Side-chain replacements in a minibinder for acyl carrier protein

The target is acyl carrier protein from Pentapetalae.

Target sequence: MALRAAVLRHVRVPLQAAPKLQPWRAMSSHGDDHLSKEEVVERVLAVVKDFPKVDPSRVSPDVHFQKDLGLDSLDNVEIVMALEEEFKLEIPDKEADKIDSCHLAIEYISNHPMAG

Starting binder sequence: GLSEEELEEDRRLAEEIEREFRERAEARVRDAAGRAEFEAFLERLRRHSAQIRDPRIRAELLARLKRIFDEADRLMAELAQ

All structures and outcomes described here are computed predictions, and none comes from an experiment.

Step 1 makes Lys66Arg in the starting binder, the first parent sequence, and predicted binding is weaker. Lys66, on the binder's third helix, forms salt bridges with target Asp72 and Asp75 and rests against target Leu74, close to the target's positive Lys53. Arginine keeps the charge but has a broader tip. The variant has no reliable placement on the target, so its contacts cannot explain the loss.

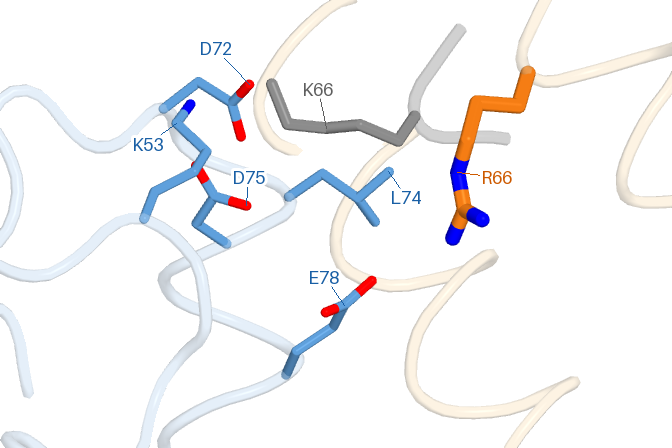
Lys66Arg is overlaid on the parent pose, with the old side chain gray, the new one orange, and target Lys53, Asp72, Leu74, Asp75 and Glu78 blue. In every panel, a dashed line is a polar contact in that particular model; the text follows the consensus of the predictions, so the two can differ.

Step 2, Arg46Ala, is expected to hurt. From the binder's second helix, Arg46 lies against target Val80, Met81 and Ala96, pairs with target Glu84 and Asp93, and hydrogen bonds to the backbone of target Ile91. Alanine has neither the reach nor the charge for this work, which probably accounts for the loss.

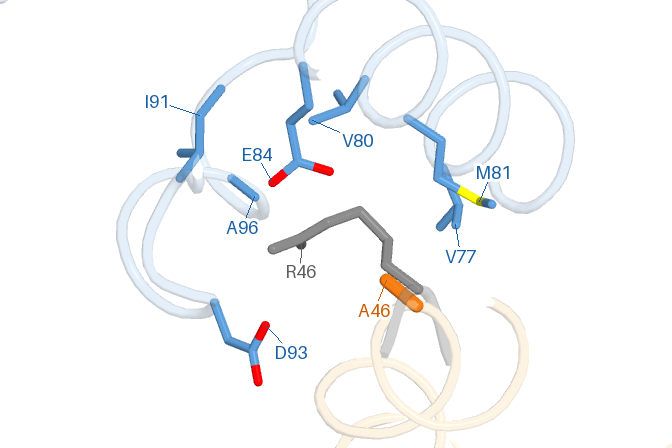
Arg46Ala is overlaid on the parent pose near target Val80, Met81, Glu84, Ile91 and Asp93.

Step 3 tries Leu62Ala, and predicted affinity falls. Binder Leu62, on the third helix, sits against target Glu78 and Met81. Trimming it to a methyl group plausibly leaves that surface poorly covered, although the variant's position is uncertain. The starting binder remains the parent sequence.

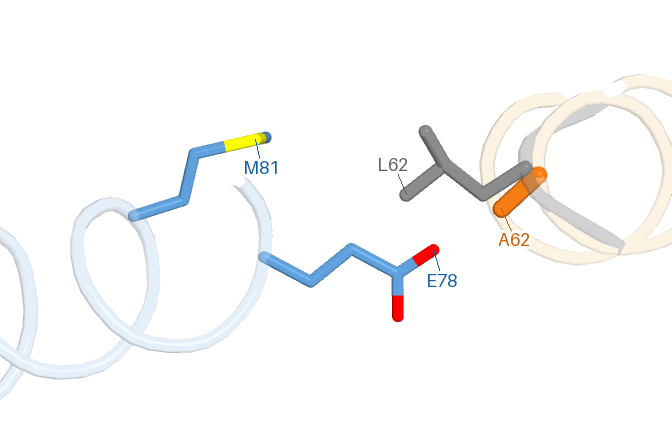
Leu62Ala is shown on the parent pose beside target Glu78 and Met81.

Step 4, Glu43Gly, brings a large predicted gain. Glu43, on the binder's second helix, presses against target Asp97, putting negative charges side by side. Glycine only grazes target Asp93 and Asp97. Glycine usually costs a helix some stability, so relief from repulsion seems to outweigh both that cost and the loss of binder Leu62's contact with target Glu78. This variant becomes the parent sequence.

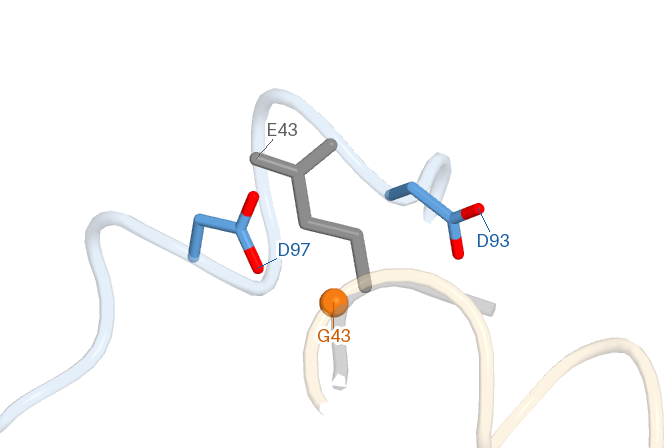
Glu43Gly is shown with target Asp93 and Asp97.

Step 5 introduces Arg58Asn, and predicted binding is much weaker. In the parent sequence, Arg58 on the third helix forms a salt bridge with target Glu85. Asparagine is shorter and neutral, so losing that attraction is a likely cause, though no dependable bound structure emerges to check this.

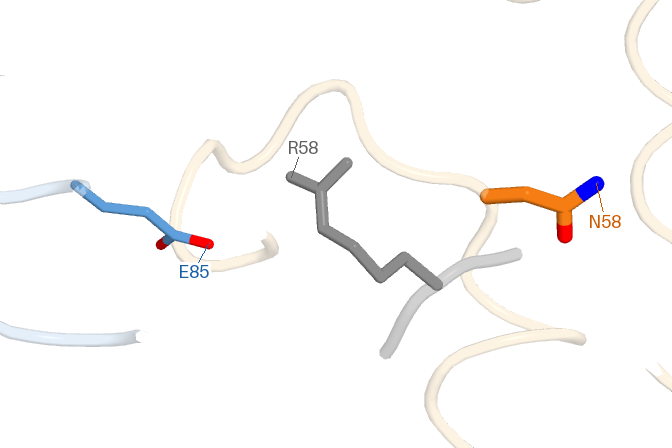
Arg58Asn is overlaid on the parent pose next to target Glu85.

Step 6 combines Glu39Arg + Arg46His + Arg58Met, for a large predicted loss. Binder Glu39 only brushes target Ser73, but Arg46 and Arg58 supply the salt bridges to target Glu84, Asp93 and Glu85. Histidine is mostly uncharged and methionine is neutral, so neither is a natural partner for these acids. The variant cannot be placed reliably, and the blame cannot be divided.

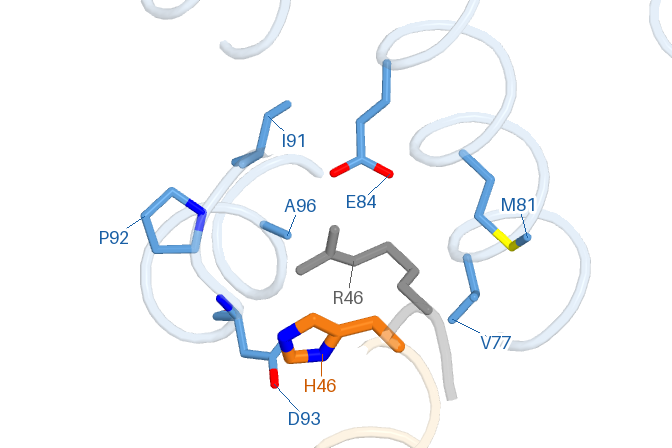
Arg46His is shown on the parent pose among target Met81, Glu84, Ile91 and Asp93.

Step 7, Leu45Phe + Arg46Trp + Phe69Trp, is expected to hurt badly. Binder Leu45 lightly touches target Leu74 and Val77, while binder Phe69 leans on target Asp72 and Leu74. Larger rings may crowd this patch, and tryptophan at 46 gives up arginine's charge. With no trustworthy pose, both explanations remain inferences.

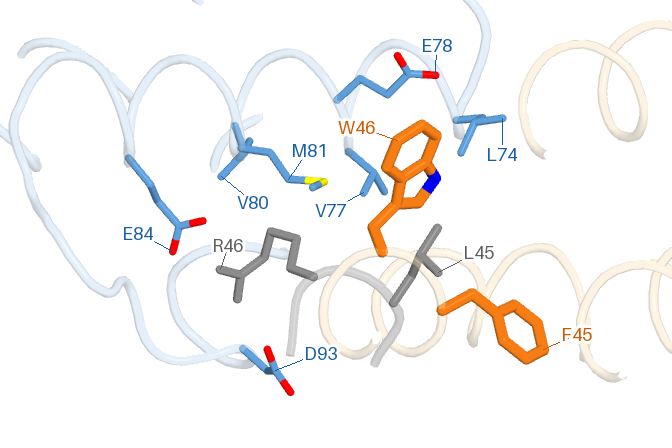
Arg46Trp and Leu45Phe are overlaid on the parent pose near target Leu74, Val77, Met81, Glu84 and Asp93.

Step 8 makes Ser49Leu + Phe69Tyr, and predicted affinity rises. Ser49, on the binder's second helix, scarcely reaches target Met81, whereas leucine settles against it, a good match of nonpolar side chains. Tyr69 keeps the ring's contacts with target Asp72 and Leu74, and binder Leu62 again meets target Glu78. Better coverage of the methionine is an appealing explanation, but neither replacement is tested alone. Both carry forward.

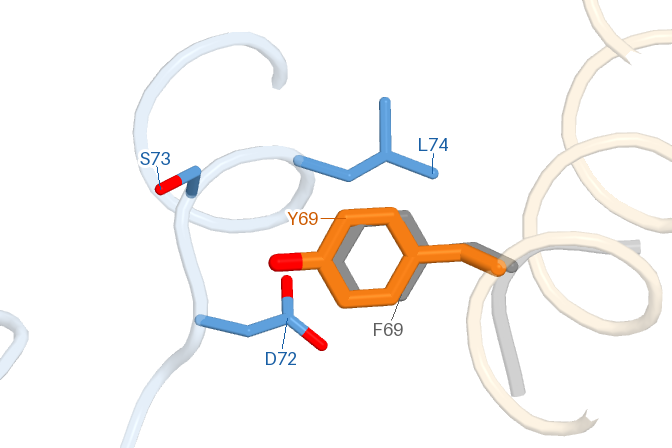
Phe69Tyr is shown with target Asp72, Ser73 and Leu74.

Step 9, Leu62Ile + Leu65Ala + Lys66Phe, makes predicted binding far weaker. On the binder's third helix, Leu62 contacts target Glu78, Leu65 skims target Leu74, and Lys66 pairs with target Asp72 and Asp75. Phenylalanine would leave those aspartates without their positive partner, a reasonable suspect, though the variant's arrangement is unresolved.

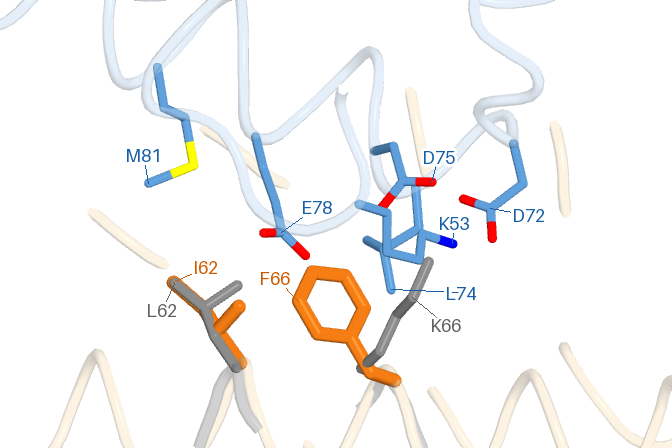
Lys66Phe and Leu62Ile are overlaid on the parent pose near target Asp72, Asp75, Glu78 and Met81.

Step 10 tests Leu42Ile + Arg46His + Leu65Phe, and predicted affinity falls sharply. Binder Ile42 preserves the contact with target Ser73, and Phe65 meets target Leu74 more fully than leucine does. His46 reaches target Glu84 and Asp93, but with hydrogen bonds in place of salt bridges. It touches target Ala96 while losing Val80, Met81 and the Ile91 backbone. This suggests that hydrogen bonding alone cannot stand in for arginine's charge and length.

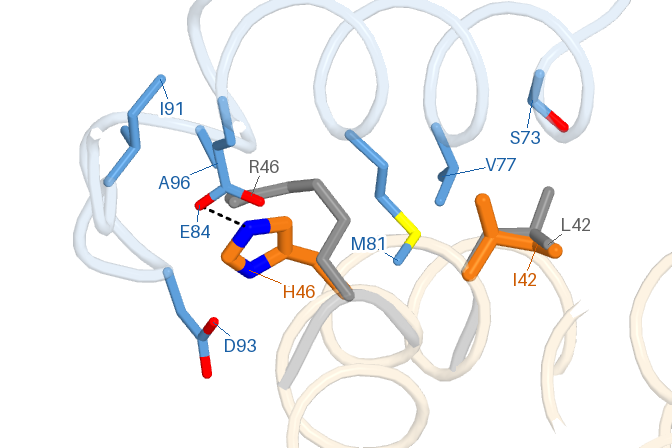
Arg46His and Leu42Ile are shown near target Ser73, Glu84 and Asp93, with the parent laid onto the new pose.

Step 11, Leu42Phe + Leu62Ile + Asp70Pro, gives a large predicted loss. Binder Leu42 and Leu62 rest on target Ser73 and Glu78 respectively, and binder Asp70 sits near the like charge of target Asp72. Removing that acid looks attractive, but proline tends to break a helix, and phenylalanine may be too bulky at 42. No reliable complex is available to distinguish these possibilities.

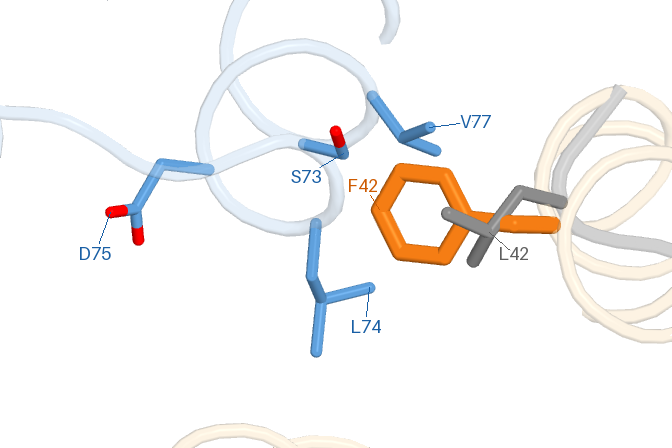
Leu42Phe is shown on the parent pose beside target Ser73, Leu74, Asp75 and Val77.

Step 12 introduces Phe21Ile + Glu39Gln + Leu45Phe, and predicted binding is much weaker. The original residues, on the binder's first and second helices, make only glancing contact with target Ser73, Leu74 and Val77. Such contacts do not explain the loss. The replacements might instead disturb how the binder's own helices fit together.

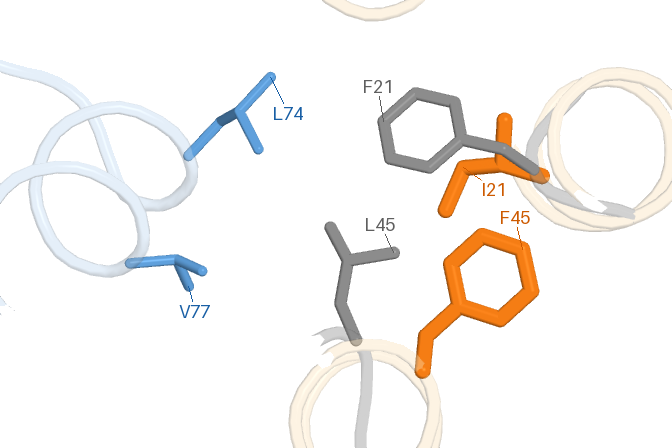
Leu45Phe and Phe21Ile are overlaid on the parent pose near target Leu74 and Val77.

Step 13, Arg46Tyr + Leu49Glu, is expected to hurt greatly. Tyrosine cannot reproduce Arg46's salt bridges to target Glu84 and Asp93. Glutamate replaces the nonpolar partner of target Met81 with a negative charge facing an already acidic surface. Either could contribute, and the variant has no convincing pose.

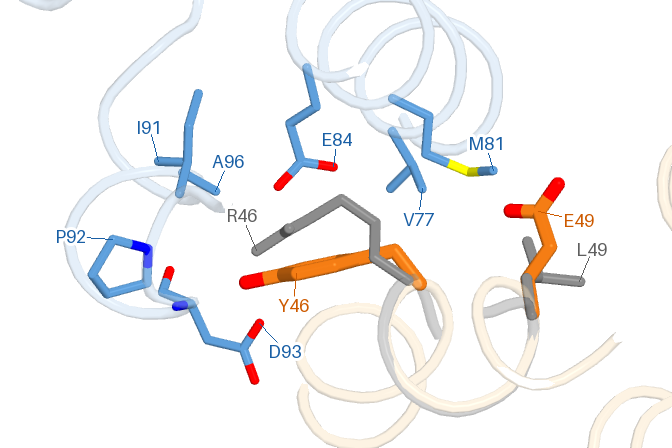
Arg46Tyr and Leu49Glu are shown on the parent pose with target Met81, Glu84 and Asp93.

Step 14 makes Arg46Val + Lys66Asn, and predicted affinity falls steeply. Short, neutral side chains replace the binder's positive partners for target Glu84 and Asp93 on one side of the site and Asp72 and Asp75 on the other. The bound position becomes uncertain, plausibly because both areas lose their attraction together.

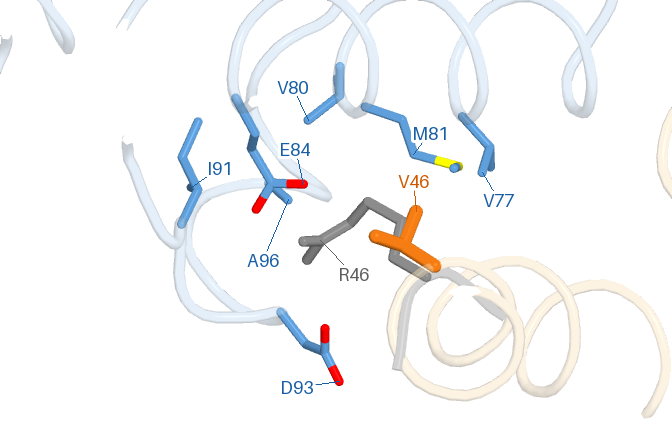
Arg46Val is overlaid on the parent pose near target Val80, Met81, Glu84 and Asp93.

Step 15, Leu45Lys + Arg47Lys + Arg58Ala, produces a large predicted loss. Binder Arg47 forms a salt bridge with target Asp93, which the shorter lysine hardly reaches. Lys45 gives up light contact with target Leu74 and Val77, and Ala58 loses what is here only a faint contact with target Glu85. A new hydrogen bond from binder Glu39 to target Ser73 apparently cannot compensate. The parent sequence is still that of step 8.

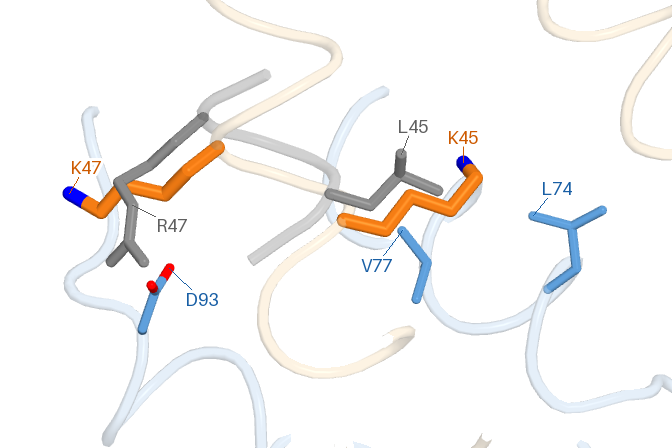
Arg47Lys and Leu45Lys are shown with target Leu74, Val77 and Asp93.

Step 16 combines Ala50Lys + Lys66Arg + Tyr69His, and predicted binding is stronger. Ala50, on the binder's second helix, has no lasting target contact, whereas lysine forms a salt bridge with target Glu84. Arg66 keeps target Asp72 and Asp75 as partners and adds Glu78, while His69 stays against target Asp72 and Leu74. Lys66Arg alone is a predicted loss in step 1, so either its effect depends on its surroundings or the other replacements outweigh it. All three enter the parent sequence.

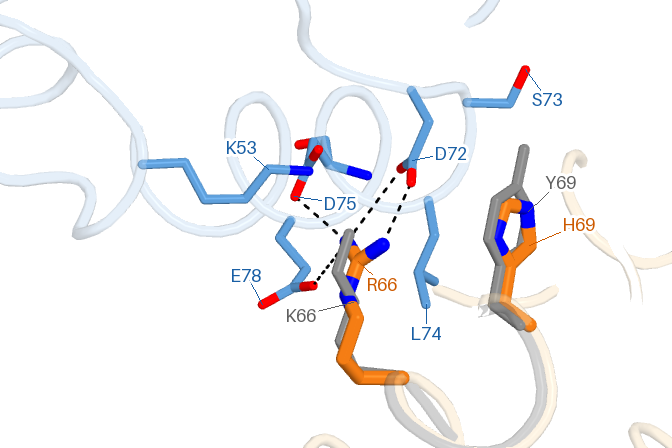
Lys66Arg and Tyr69His are shown with target Asp72, Leu74, Asp75 and Glu78.

Step 17, Lys50Arg + Leu62Ile + His69Tyr, is expected to help. Arg50 retains the salt bridge to target Glu84, adds another to Glu90 and hydrogen bonds to the target's Ile91 backbone. Tyr69 keeps the ring contacts and gains a hydrogen bond to the backbone of target Ser73. Ile62 meets target Glu78 as leucine does, so isoleucine need not be the cause of the losses in steps 9 and 11. The added polar contacts plausibly contribute, though no replacement is isolated, and all three carry forward.

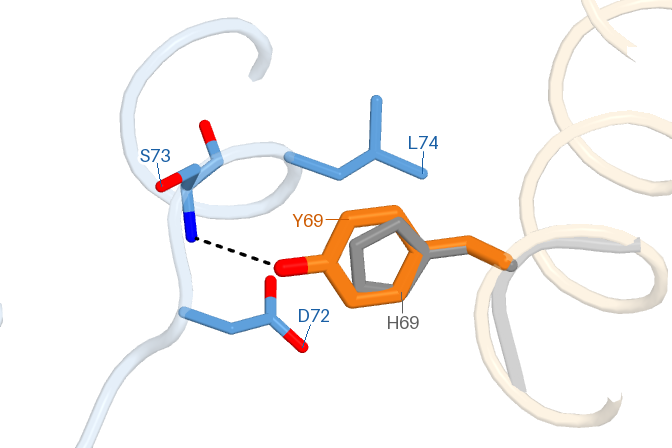
His69Tyr is shown near target Asp72, Ser73 and Leu74, with the parent laid onto the new pose.

Step 18 tries Arg44Lys + Arg50Tyr + Tyr69Asp, and predicted affinity falls a long way. Binder position 44 only skirts target Asp93 with either side chain. Tyr50 lies against target Met81 and hydrogen bonds to Glu84, but arginine's salt bridges and backbone bond are gone. Asp69 still touches target Leu74 while bringing negative charge close to target Asp72. Lost attraction and added repulsion probably act together.

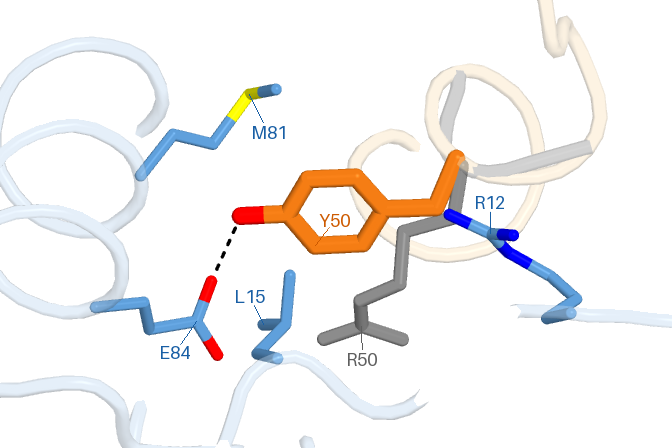
Arg50Tyr is shown near target Met81 and Glu84, with the parent laid onto the new pose.

Step 19, Arg46Tyr + Leu49Phe + Arg56Phe, leaves predicted binding far weaker. Binder Arg56 has no consistent target contact, and phenylalanine at 49 may fit target Met81 less well than leucine. Removing Arg46's links to target Glu84, Asp93 and Ile91 is the likeliest cause given step 2, but the variant cannot be positioned with confidence.

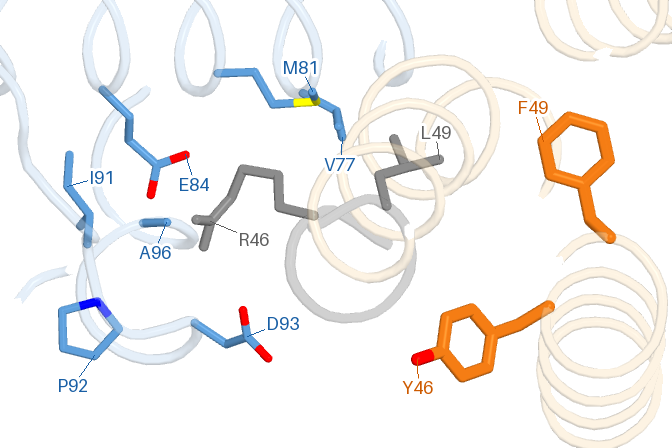
Arg46Tyr and Leu49Phe are overlaid on the parent pose near target Met81, Glu84, Ile91 and Asp93.

The best design overall comes from step 17 and differs from the start by Glu43Gly + Ser49Leu + Ala50Arg + Leu62Ile + Lys66Arg + Phe69Tyr. Its predicted binding is much stronger than the starting binder's, and its interface is modelled with confidence.

Final binder sequence: GLSEEELEEDRRLAEEIEREFRERAEARVRDAAGRAEFEAFLGRLRRHLRQIRDPRIRAELIARLRRIYDEADRLMAELAQ

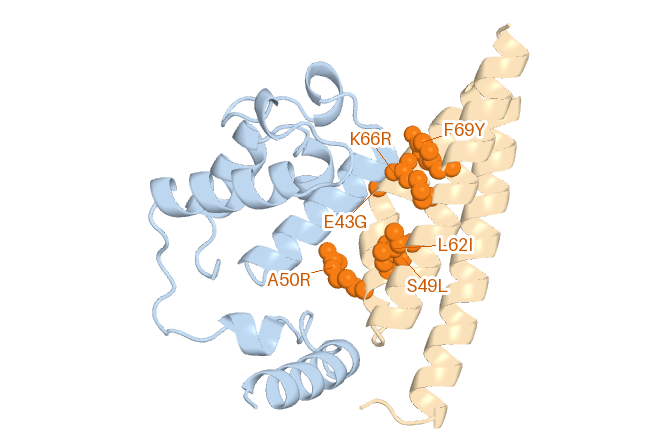
The final complex is shown with the target pale blue, the binder pale orange, and side chains that differ from the start as orange spheres.

The predictions favor a binder that meets this acidic target with long, positive side chains around a modest nonpolar patch. On the second helix, binder Arg46 spans target Glu84, Asp93 and the Ile91 backbone, and every variant that replaces it is a predicted loss. Binder Arg47 supports it at target Asp93, and Arg50 at target Glu84 and Glu90. On the third helix, the predictions favor keeping Arg58, along with a positive residue at 66 facing target Asp72 and Asp75. The choice of lysine or arginine there may depend on context.

Between these charges, the favored binder residues are leucine at 45 against target Val77, leucine at 49 against target Met81, and leucine or isoleucine at 62 against target Glu78. Binder position 69 suits a ring over target Asp72 and Leu74, with tyrosine also able to reach the Ser73 backbone. At binder position 43, glycine is strongly preferred to glutamate beside target Asp97. The predictions argue against acids at binder positions 43, 49 and 69, neutral residues in place of the salt-bridging ones, and alanine at 62. Bulky rings at 42 or 45 and proline within a helix also look unfavorable, although these, like the acids at 49 and 69, appear only alongside other replacements.